# Editing a nanobody against a bacterial 4a-hydroxytetrahydrobiopterin dehydratase

The target was a bacterial 4a-hydroxytetrahydrobiopterin dehydratase. Its site combined a largely hydrophobic helical surface, the C-terminus and a neighboring strand.

Target sequence: MWKEEDNRLKRTFKFNDFQEAFAFMTRVAFLAESHNHHPNWSNVYNTVIIELTTHDTGNLITEKDRKLAAAIDAI

Starting nanobody (VHH): QVQLVESGGGLVQAGGSLRLSCAASGITFSDYRMAWYRQDPGKQRALVARIGIFGNTDYDDSVKGRFTISRDNAKNTVHLQMNSLKPEDTAVYYCNAVRYDKPRPYWGQGTQVTVSS

Computed backbone of the complex, before any changes:
Amino acid sequence: MWKEEDNRLKRTFKFNDFQEAFAFMTRVAFLAESHNHHPNWSNVYNTVIIELTTHDTGNLITEKDRKLAAAIDAI
Amino acid sequence: QVQLVESGGGLVQAGGSLRLSCAASGITFSDYRMAWYRQDPGKQRALVARIGIFGNTDYDDSVKGRFTISRDNAKNTVHLQMNSLKPEDTAVYYCNAVRYDKPRPYWGQGTQVTVSS
Repeated sequence: MWKEEDNRLKRTFKFNDFQEAFAFMTRVAFLAESHNHHPNWSNVYNTVIIELTTHDTGNLITEKDRKLAAAIDAI
Repeated sequence: QVQLVESGGGLVQAGGSLRLSCAASGITFSDYRMAWYRQDPGKQRALVARIGIFGNTDYDDSVKGRFTISRDNAKNTVHLQMNSLKPEDTAVYYCNAVRYDKPRPYWGQGTQVTVSS
């Protein structure tokens, strides 16, 4: 589940290996572009950390963040 | 015609185990995020566990360490291994399939799990 921390939605994803993590990130990238809303995220090997916030509101959580989070949860 | 068919429910004593299975047909199974939800009488369905198309899992806090979700893309099945069962786990359990780029979720008919004290 996504956690609300520091005015952002945060979630950590773990995969079996780097290939699965990167494939997941590619799918997220397409969603982000189609939503015109892009995450702050990082990847180390099989771990992907995604943070969502709306920059133009002073970094607050908005409906854009919640919609993208829901789309990512459906991957 | 899409079908999700659950099995493996039943009556079990507290502390026991059950393994739920969900067989899917009529979809390209490997494209779907799979999940198990539970429903108590008079309440909305609540997420128990989910497994994404890349194998990422997520669990409700109440079942972490006791339940394990897994999928077999070759057999078009998703499973929920339920260990250390408690009376509070008593519910109807539903299989759920979602594809991120499609609006329609699919649901099974549900299987009853009853844990006696």

Numbering is sequential along each chain, not by an antibody scheme. Every structure and every effect on binding here came from computation rather than experiment. Each mutant was built on the template, meaning the best design up to that point, and all edits were in the binder.

## The CDR2 and CDR3 contacts

The first mutant combined F54I and D58A. Binder Phe54 had rested against the target's Phe15, Ala23, Phe24 and Ile75, while binder Asp58 had a salt bridge to target Arg11 and a hydrogen bond to the target's Met1 backbone. The mutant's predicted grip was looser than before. It could not be placed reliably, and either the lost ring or the lost charge may have been responsible.

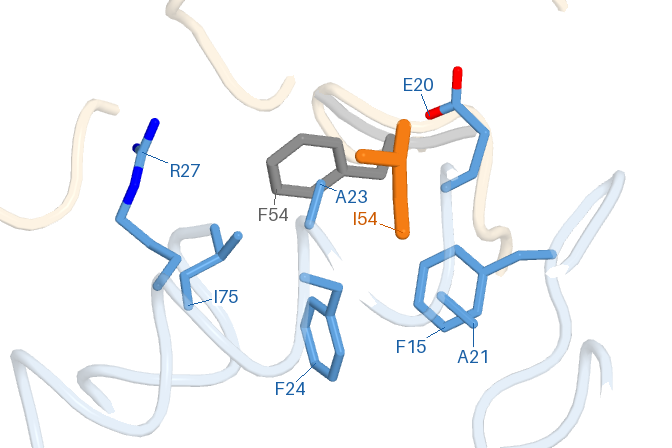
F54I laid onto the template's pose, with the old side chain gray, the new one orange, and target residues including Phe15, Ala23 and Phe24 blue. The close-ups each come from a single predicted structure, whose polar contacts are dashed; the text counts only contacts that most of the models share.

Y100I replaced a CDR3 tyrosine that lay against target Arg27, Leu31, Ala74 and Ile75. Scored against the target, it showed a loss in predicted affinity. No dependable pose emerged, though isoleucine perhaps covered less of that surface.

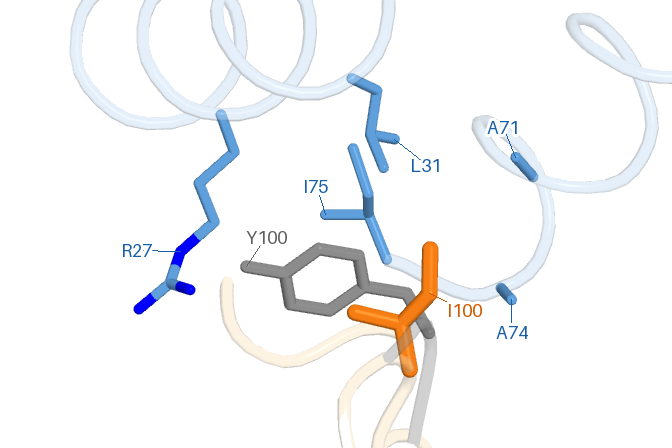
Y100I beside target Arg27, Leu31, Ala74 and Ile75.

R50P removed a CDR2 arginine that formed a salt bridge with target Asp73 and sat close to target Arg11. Modelled binding after the edit was stronger, and this became the template. Binder Pro50 only grazed target Met1 and Arg11. Elsewhere, binder Val98 gained contact with target Ala74, and binder Ile53 lost its packing against target Ile75. Relieving repulsion between the two arginines plausibly outweighed the lost salt bridge.

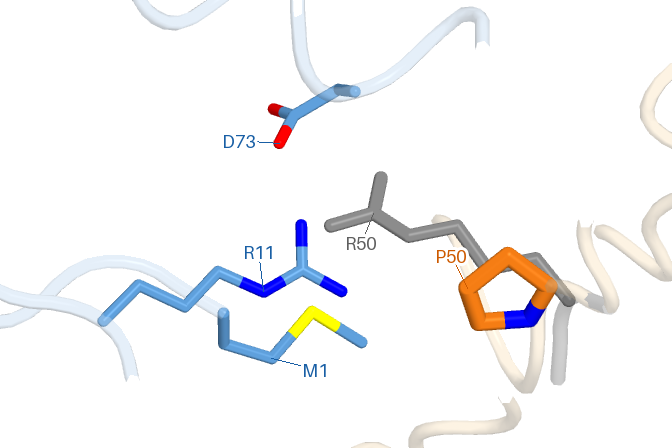
R50P near target Met1, Arg11 and Asp73.

Y100I was then made on the Pro50 template, where the tyrosine had the same neighbors plus a hydrogen bond to target Arg27. The computed effect on binding was detrimental. Binder Ile100 touched target Leu31, Ala71 and Ala74, and binder Ile53 regained target Ile75. The Arg27 interaction, whose hydrogen bond an isoleucine side chain cannot supply, was the likely cost.

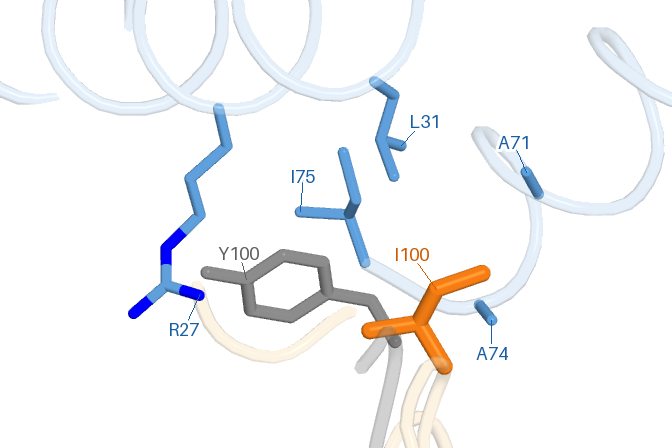
Y100I among target Arg27, Leu31, Ala71 and Ala74.

## CDR2 along the target's strand and helices

Y59W enlarged a CDR2 residue that merely brushed target Met1. This mutant's predicted grip was far looser. Its placement was uncertain, and so slight an original contact did not explain the drop.

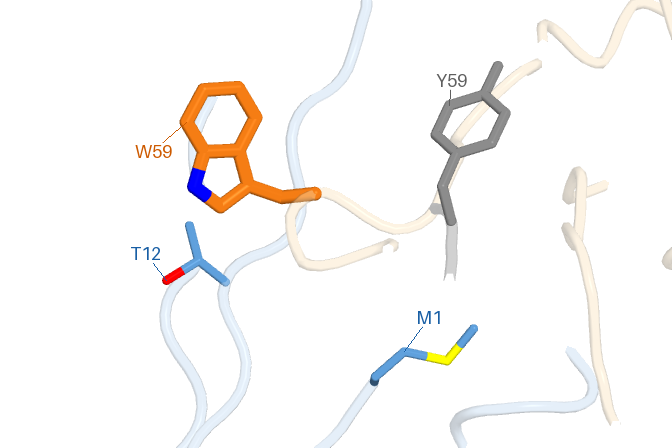
Y59W laid onto the template's pose, near target Met1 and Thr12.

G52N came together with Y100I. Binder Gly52 had hardly reached target Ile75, while binder Tyr100 still hydrogen-bonded to target Arg27. The pair showed a large loss in computed affinity. There was no trustworthy pose to inspect, but losing that hydrogen bond may again have contributed.

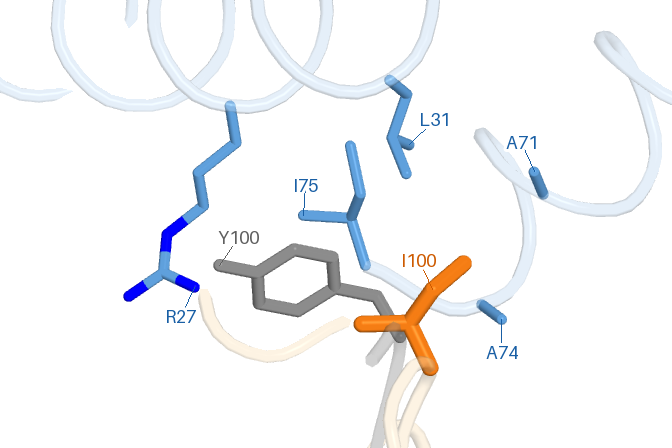
Y100I with target Arg27, Leu31 and Ile75.

Next came F54M with Y59F. Binder Phe54 had been surrounded by target Phe15, Glu20, Ala23, Phe24, Arg27 and Ile75, whereas binder Tyr59 skimmed target Met1. Predicted binding afterward was much weaker, and the complex had no clear arrangement. Flexible methionine may have replaced a flat ring poorly, although the edits were not separated.

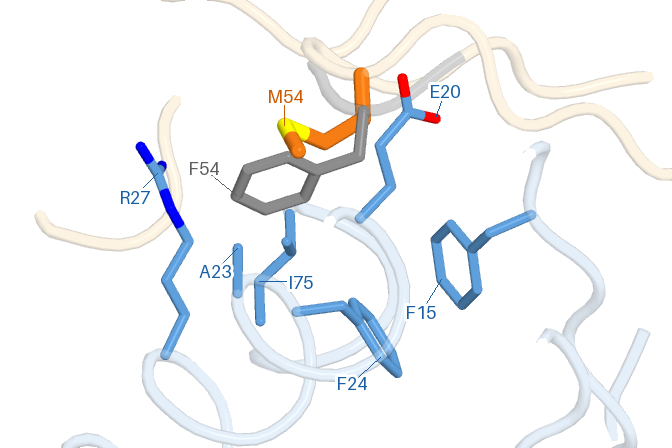
F54M amid target Phe15, Ala23, Phe24 and Arg27.

G55R and N56G changed adjacent CDR2 residues: Gly55 had no lasting target contact, and Asn56 leaned on target Phe15. Their predicted effect was favorable, and both joined the template. Binder Arg55 formed a salt bridge with target Glu20, Gly56 lightly touched target Lys14 and Phe15, and binder Thr57 gained a backbone-to-backbone hydrogen bond with target Lys14.

In exchange, binder Phe54 lost its packing against target Ile75, binder Tyr100 lost its packing against target Arg27, and binder Lys64 approached the like-charged target Lys3. The new charge pair could have driven the gain, as could glycine letting the backbones meet.

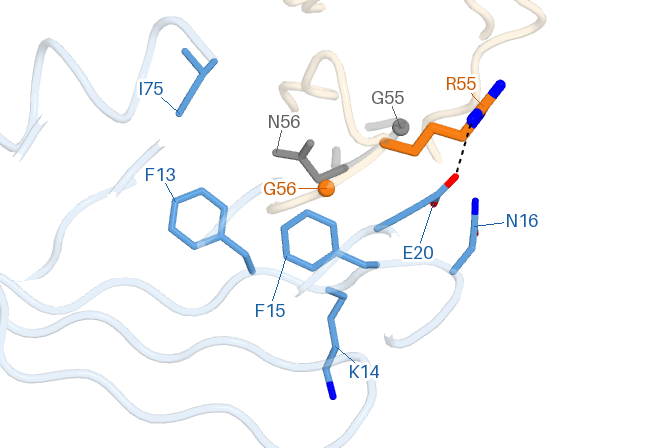
G55R and N56G near target Lys14, Phe15 and Glu20.

G56Y and Y59H altered two light contacts, the glycine's with target Lys14 and Phe15 and the tyrosine's with target Met1. The modelled grip was far looser than the template's. No reliable pose resulted; a bulky ring at position 56 might have disturbed the neighboring backbone pairing, but the histidine could also have mattered.

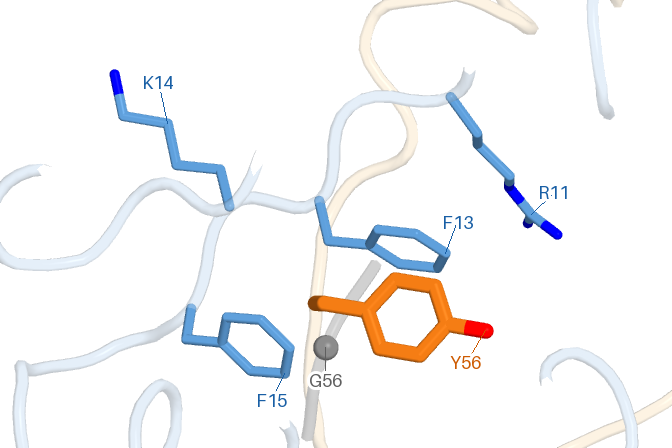
G56Y beside target Phe13, Lys14 and Phe15.

## The CDR2 tip and its flanks

I53P changed a residue whose backbone hydrogen-bonded to that of target Ile75. Scored against the target, it showed a large loss in predicted affinity. The binding geometry was unresolved. Proline lacks an amide hydrogen and restricts the backbone, so it may have broken that bond or bent the loop.

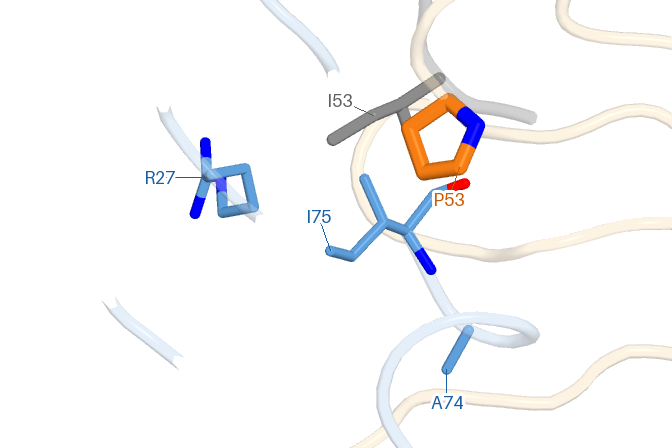
I53P near target Arg27, Ala74 and Ile75.

F54Y added a hydroxyl to the ring lying against target Phe15, Ala23, Phe24 and Arg27. Computed binding was stronger, and the edit was carried forward. Binder Tyr54 kept those contacts except Phe15, and binder Ile53 again packed against target Ile75. A small reseating of the loop may have helped, since no hydrogen bond from the hydroxyl appeared.

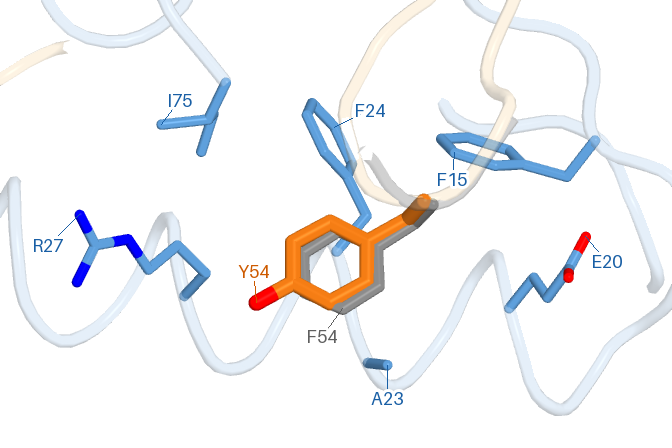
F54Y against target Phe15, Ala23, Phe24 and Arg27.

D58F was paired with Y59K. Binder Asp58 had touched target Met1 and bridged to target Arg11, while binder Tyr59 only just reached Met1. The predicted effect was strongly detrimental, with no credible placement. Removing an acid and adding a base near target Arg11 was probably a poor electrostatic match, though neither edit was tested alone.

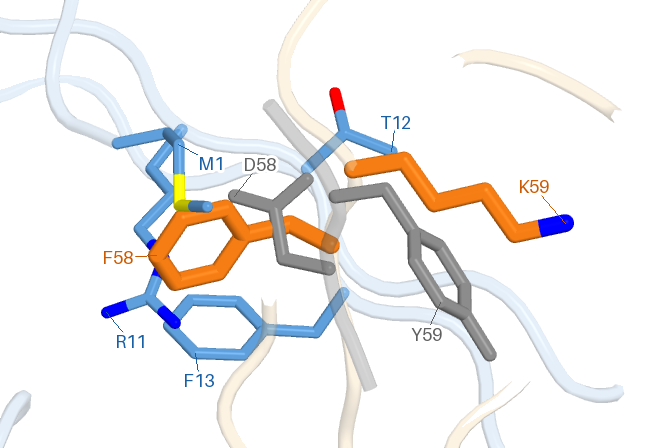
D58F and Y59K laid onto the template's pose, near target Met1 and Arg11.

P50R and Y54F restored two starting residues. Binder Pro50 had rested on target Met1, and binder Tyr54 on target Ala23, Phe24 and Arg27. The mutant's predicted grip was much looser. Binder Arg50 recovered its salt bridge to target Asp73 along with its closeness to target Arg11, and binder Phe54 regained target Phe15. Meanwhile binder Arg33 lost a hydrogen bond to the target's Asp73 backbone, and binder Asp61 lost a salt bridge to target Lys3. Given the earlier single edits, both reversions probably contributed.

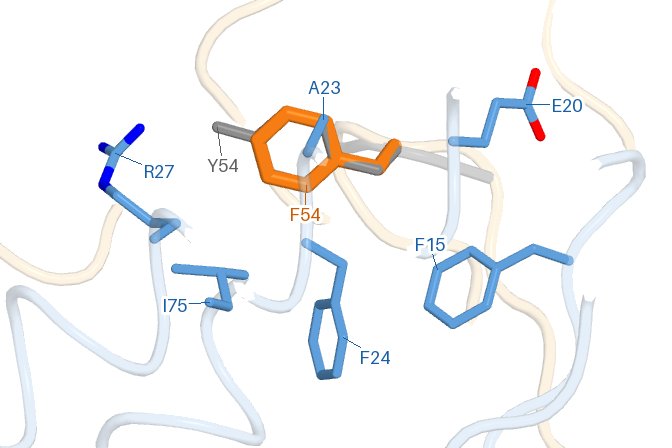
Y54F among target Phe15, Ala23, Phe24 and Arg27.

Another mutant joined I53F to Y54F. Binder Ile53 had held target Ile75 through packing and a backbone hydrogen bond, and binder Tyr54 lay on target Ala23, Phe24 and Arg27. The result was a large loss in computed affinity. The pose was undetermined, but crowding at the target's C-terminus may have added to the cost of undoing F54Y.

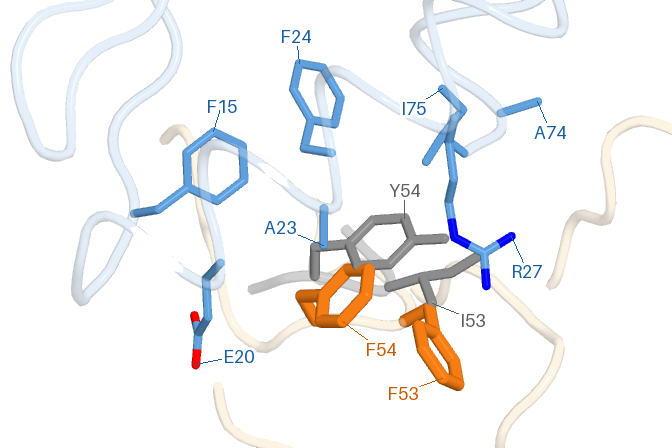
I53F and Y54F near target Phe24, Arg27 and Ile75.

## Both loops around the target's C-terminus

G52N and Y100I were combined on the current template. Binder Gly52 grazed target Ile75, and binder Tyr100 touched target Leu31, Ala71 and Ala74. Predicted binding was stronger, and both edits were kept. Binder Asn52 lightly contacted target Phe13, Phe15, Phe24 and Ile75, and binder Ile100 sat against target Leu31 and Ala74. Binder Tyr54 gained target Ile75, while binder Arg33 lost target Ala74.

This same pair had fared far worse before positions 54 to 56 changed. The tyrosine at 100 had since stopped engaging target Arg27, so replacing it may have become cheaper, although neither edit could be credited alone.

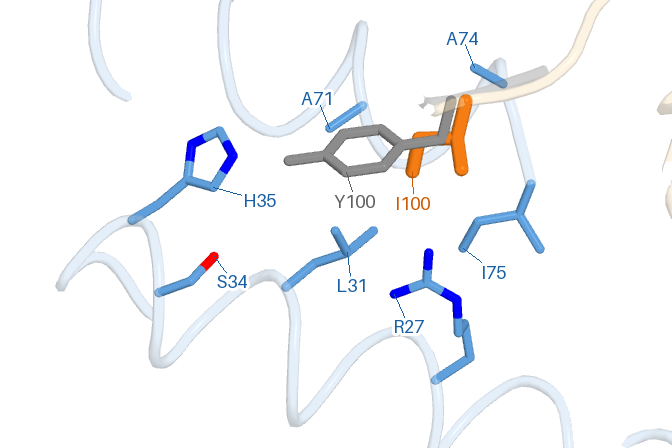
Y100I beside target Arg27, Leu31, Ala71 and Ala74.

Y54W came with R99L. Binder Tyr54 had nestled among target Phe15, Ala23, Phe24, Arg27 and Ile75, and CDR3's Arg99 scarcely met target Ala74. The modelled effect on binding was severely detrimental. No convincing complex emerged; tryptophan may have been too large, but R99L could have contributed too.

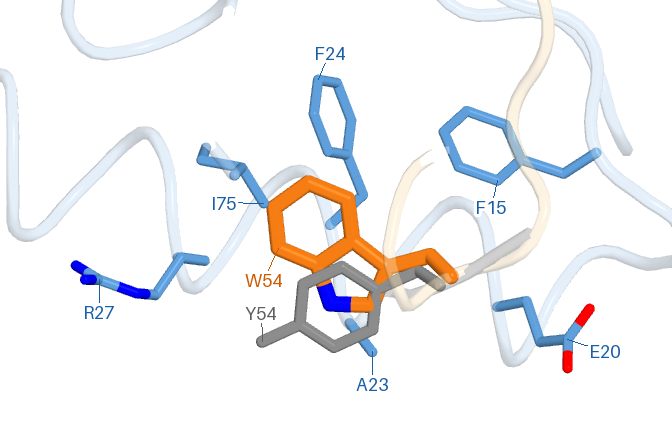
Y54W laid onto the template's pose, among target Phe15, Phe24 and Arg27.

P50R and N52G replaced residues with only glancing contacts, the proline's to target Met1 and Arg11 and the asparagine's to target Phe13, Phe15, Phe24 and Ile75. The predicted grip was far looser, so the template stood. Without a reliable pose, renewed repulsion from target Arg11 and an emptied space at binder position 52 remained guesses.

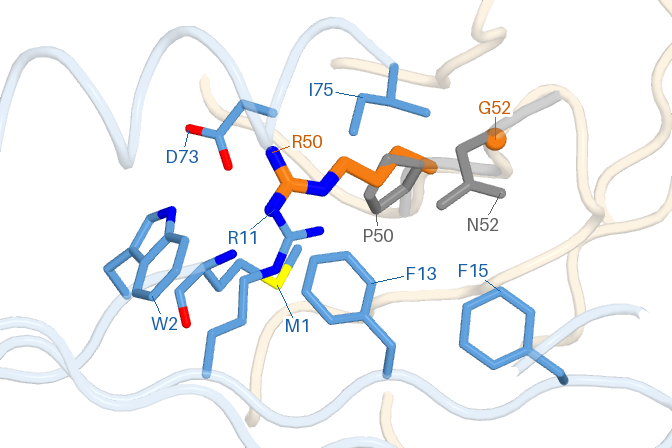
P50R and N52G laid onto the template's pose, near target Arg11, Phe13, Asp73 and Ile75.

## The whole interface

The best design carried R50P, G52N, F54Y, G55R, N56G and Y100I. Its predicted binding was far better than the starting nanobody's, and its interface was modelled with confidence.

Final sequence: QVQLVESGGGLVQAGGSLRLSCAASGITFSDYRMAWYRQDPGKQRALVAPINIYRGTDYDDSVKGRFTISRDNAKNTVHLQMNSLKPEDTAVYYCNAVRIDKPRPYWGQGTQVTVSS

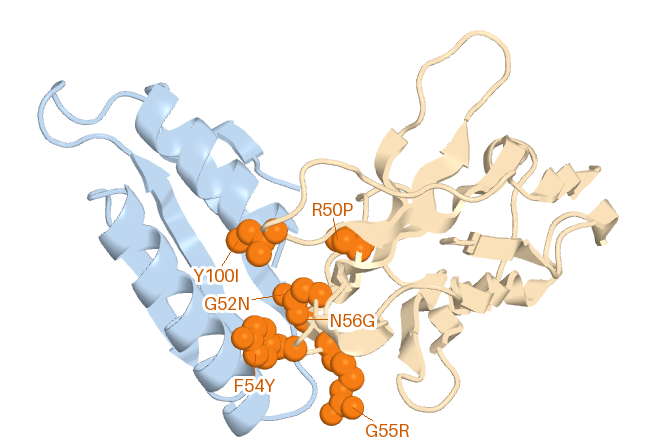
The final complex, with the target pale blue, the binder pale orange and the side chains that differ from the start as orange spheres.

The predictions favored an interface carried mainly by CDR2. At binder position 54 they preferred a single aromatic ring, tyrosine over phenylalanine, against target Phe15, Ala23, Phe24, Arg27 and Ile75. Around it they favored complementary charges: binder Arg55, Asp58 and Asp61 opposite target Glu20, Arg11 and Lys3, respectively. Binder Gly56 accompanied the backbone pairing of its neighbor Thr57 with target Lys14. The binder's aliphatic Ile53, Val98 and Ile100 covered target Ile75, Ala74 and Leu31, although tyrosine was preferred at 100 while it still reached target Arg27, and isoleucine succeeded only alongside Asn52 in the remodelled CDR2.

The predictions disfavored arginine at binder position 50 near target Arg11, proline at 53 and tryptophan at 59. Every mutant that replaced binder Tyr59 fared far worse, despite its slight contact. On the weaker evidence of paired edits, they also argued against nonaromatic or oversized residues at 54, bulky rings at 53 or 56, and losing the acid at 58.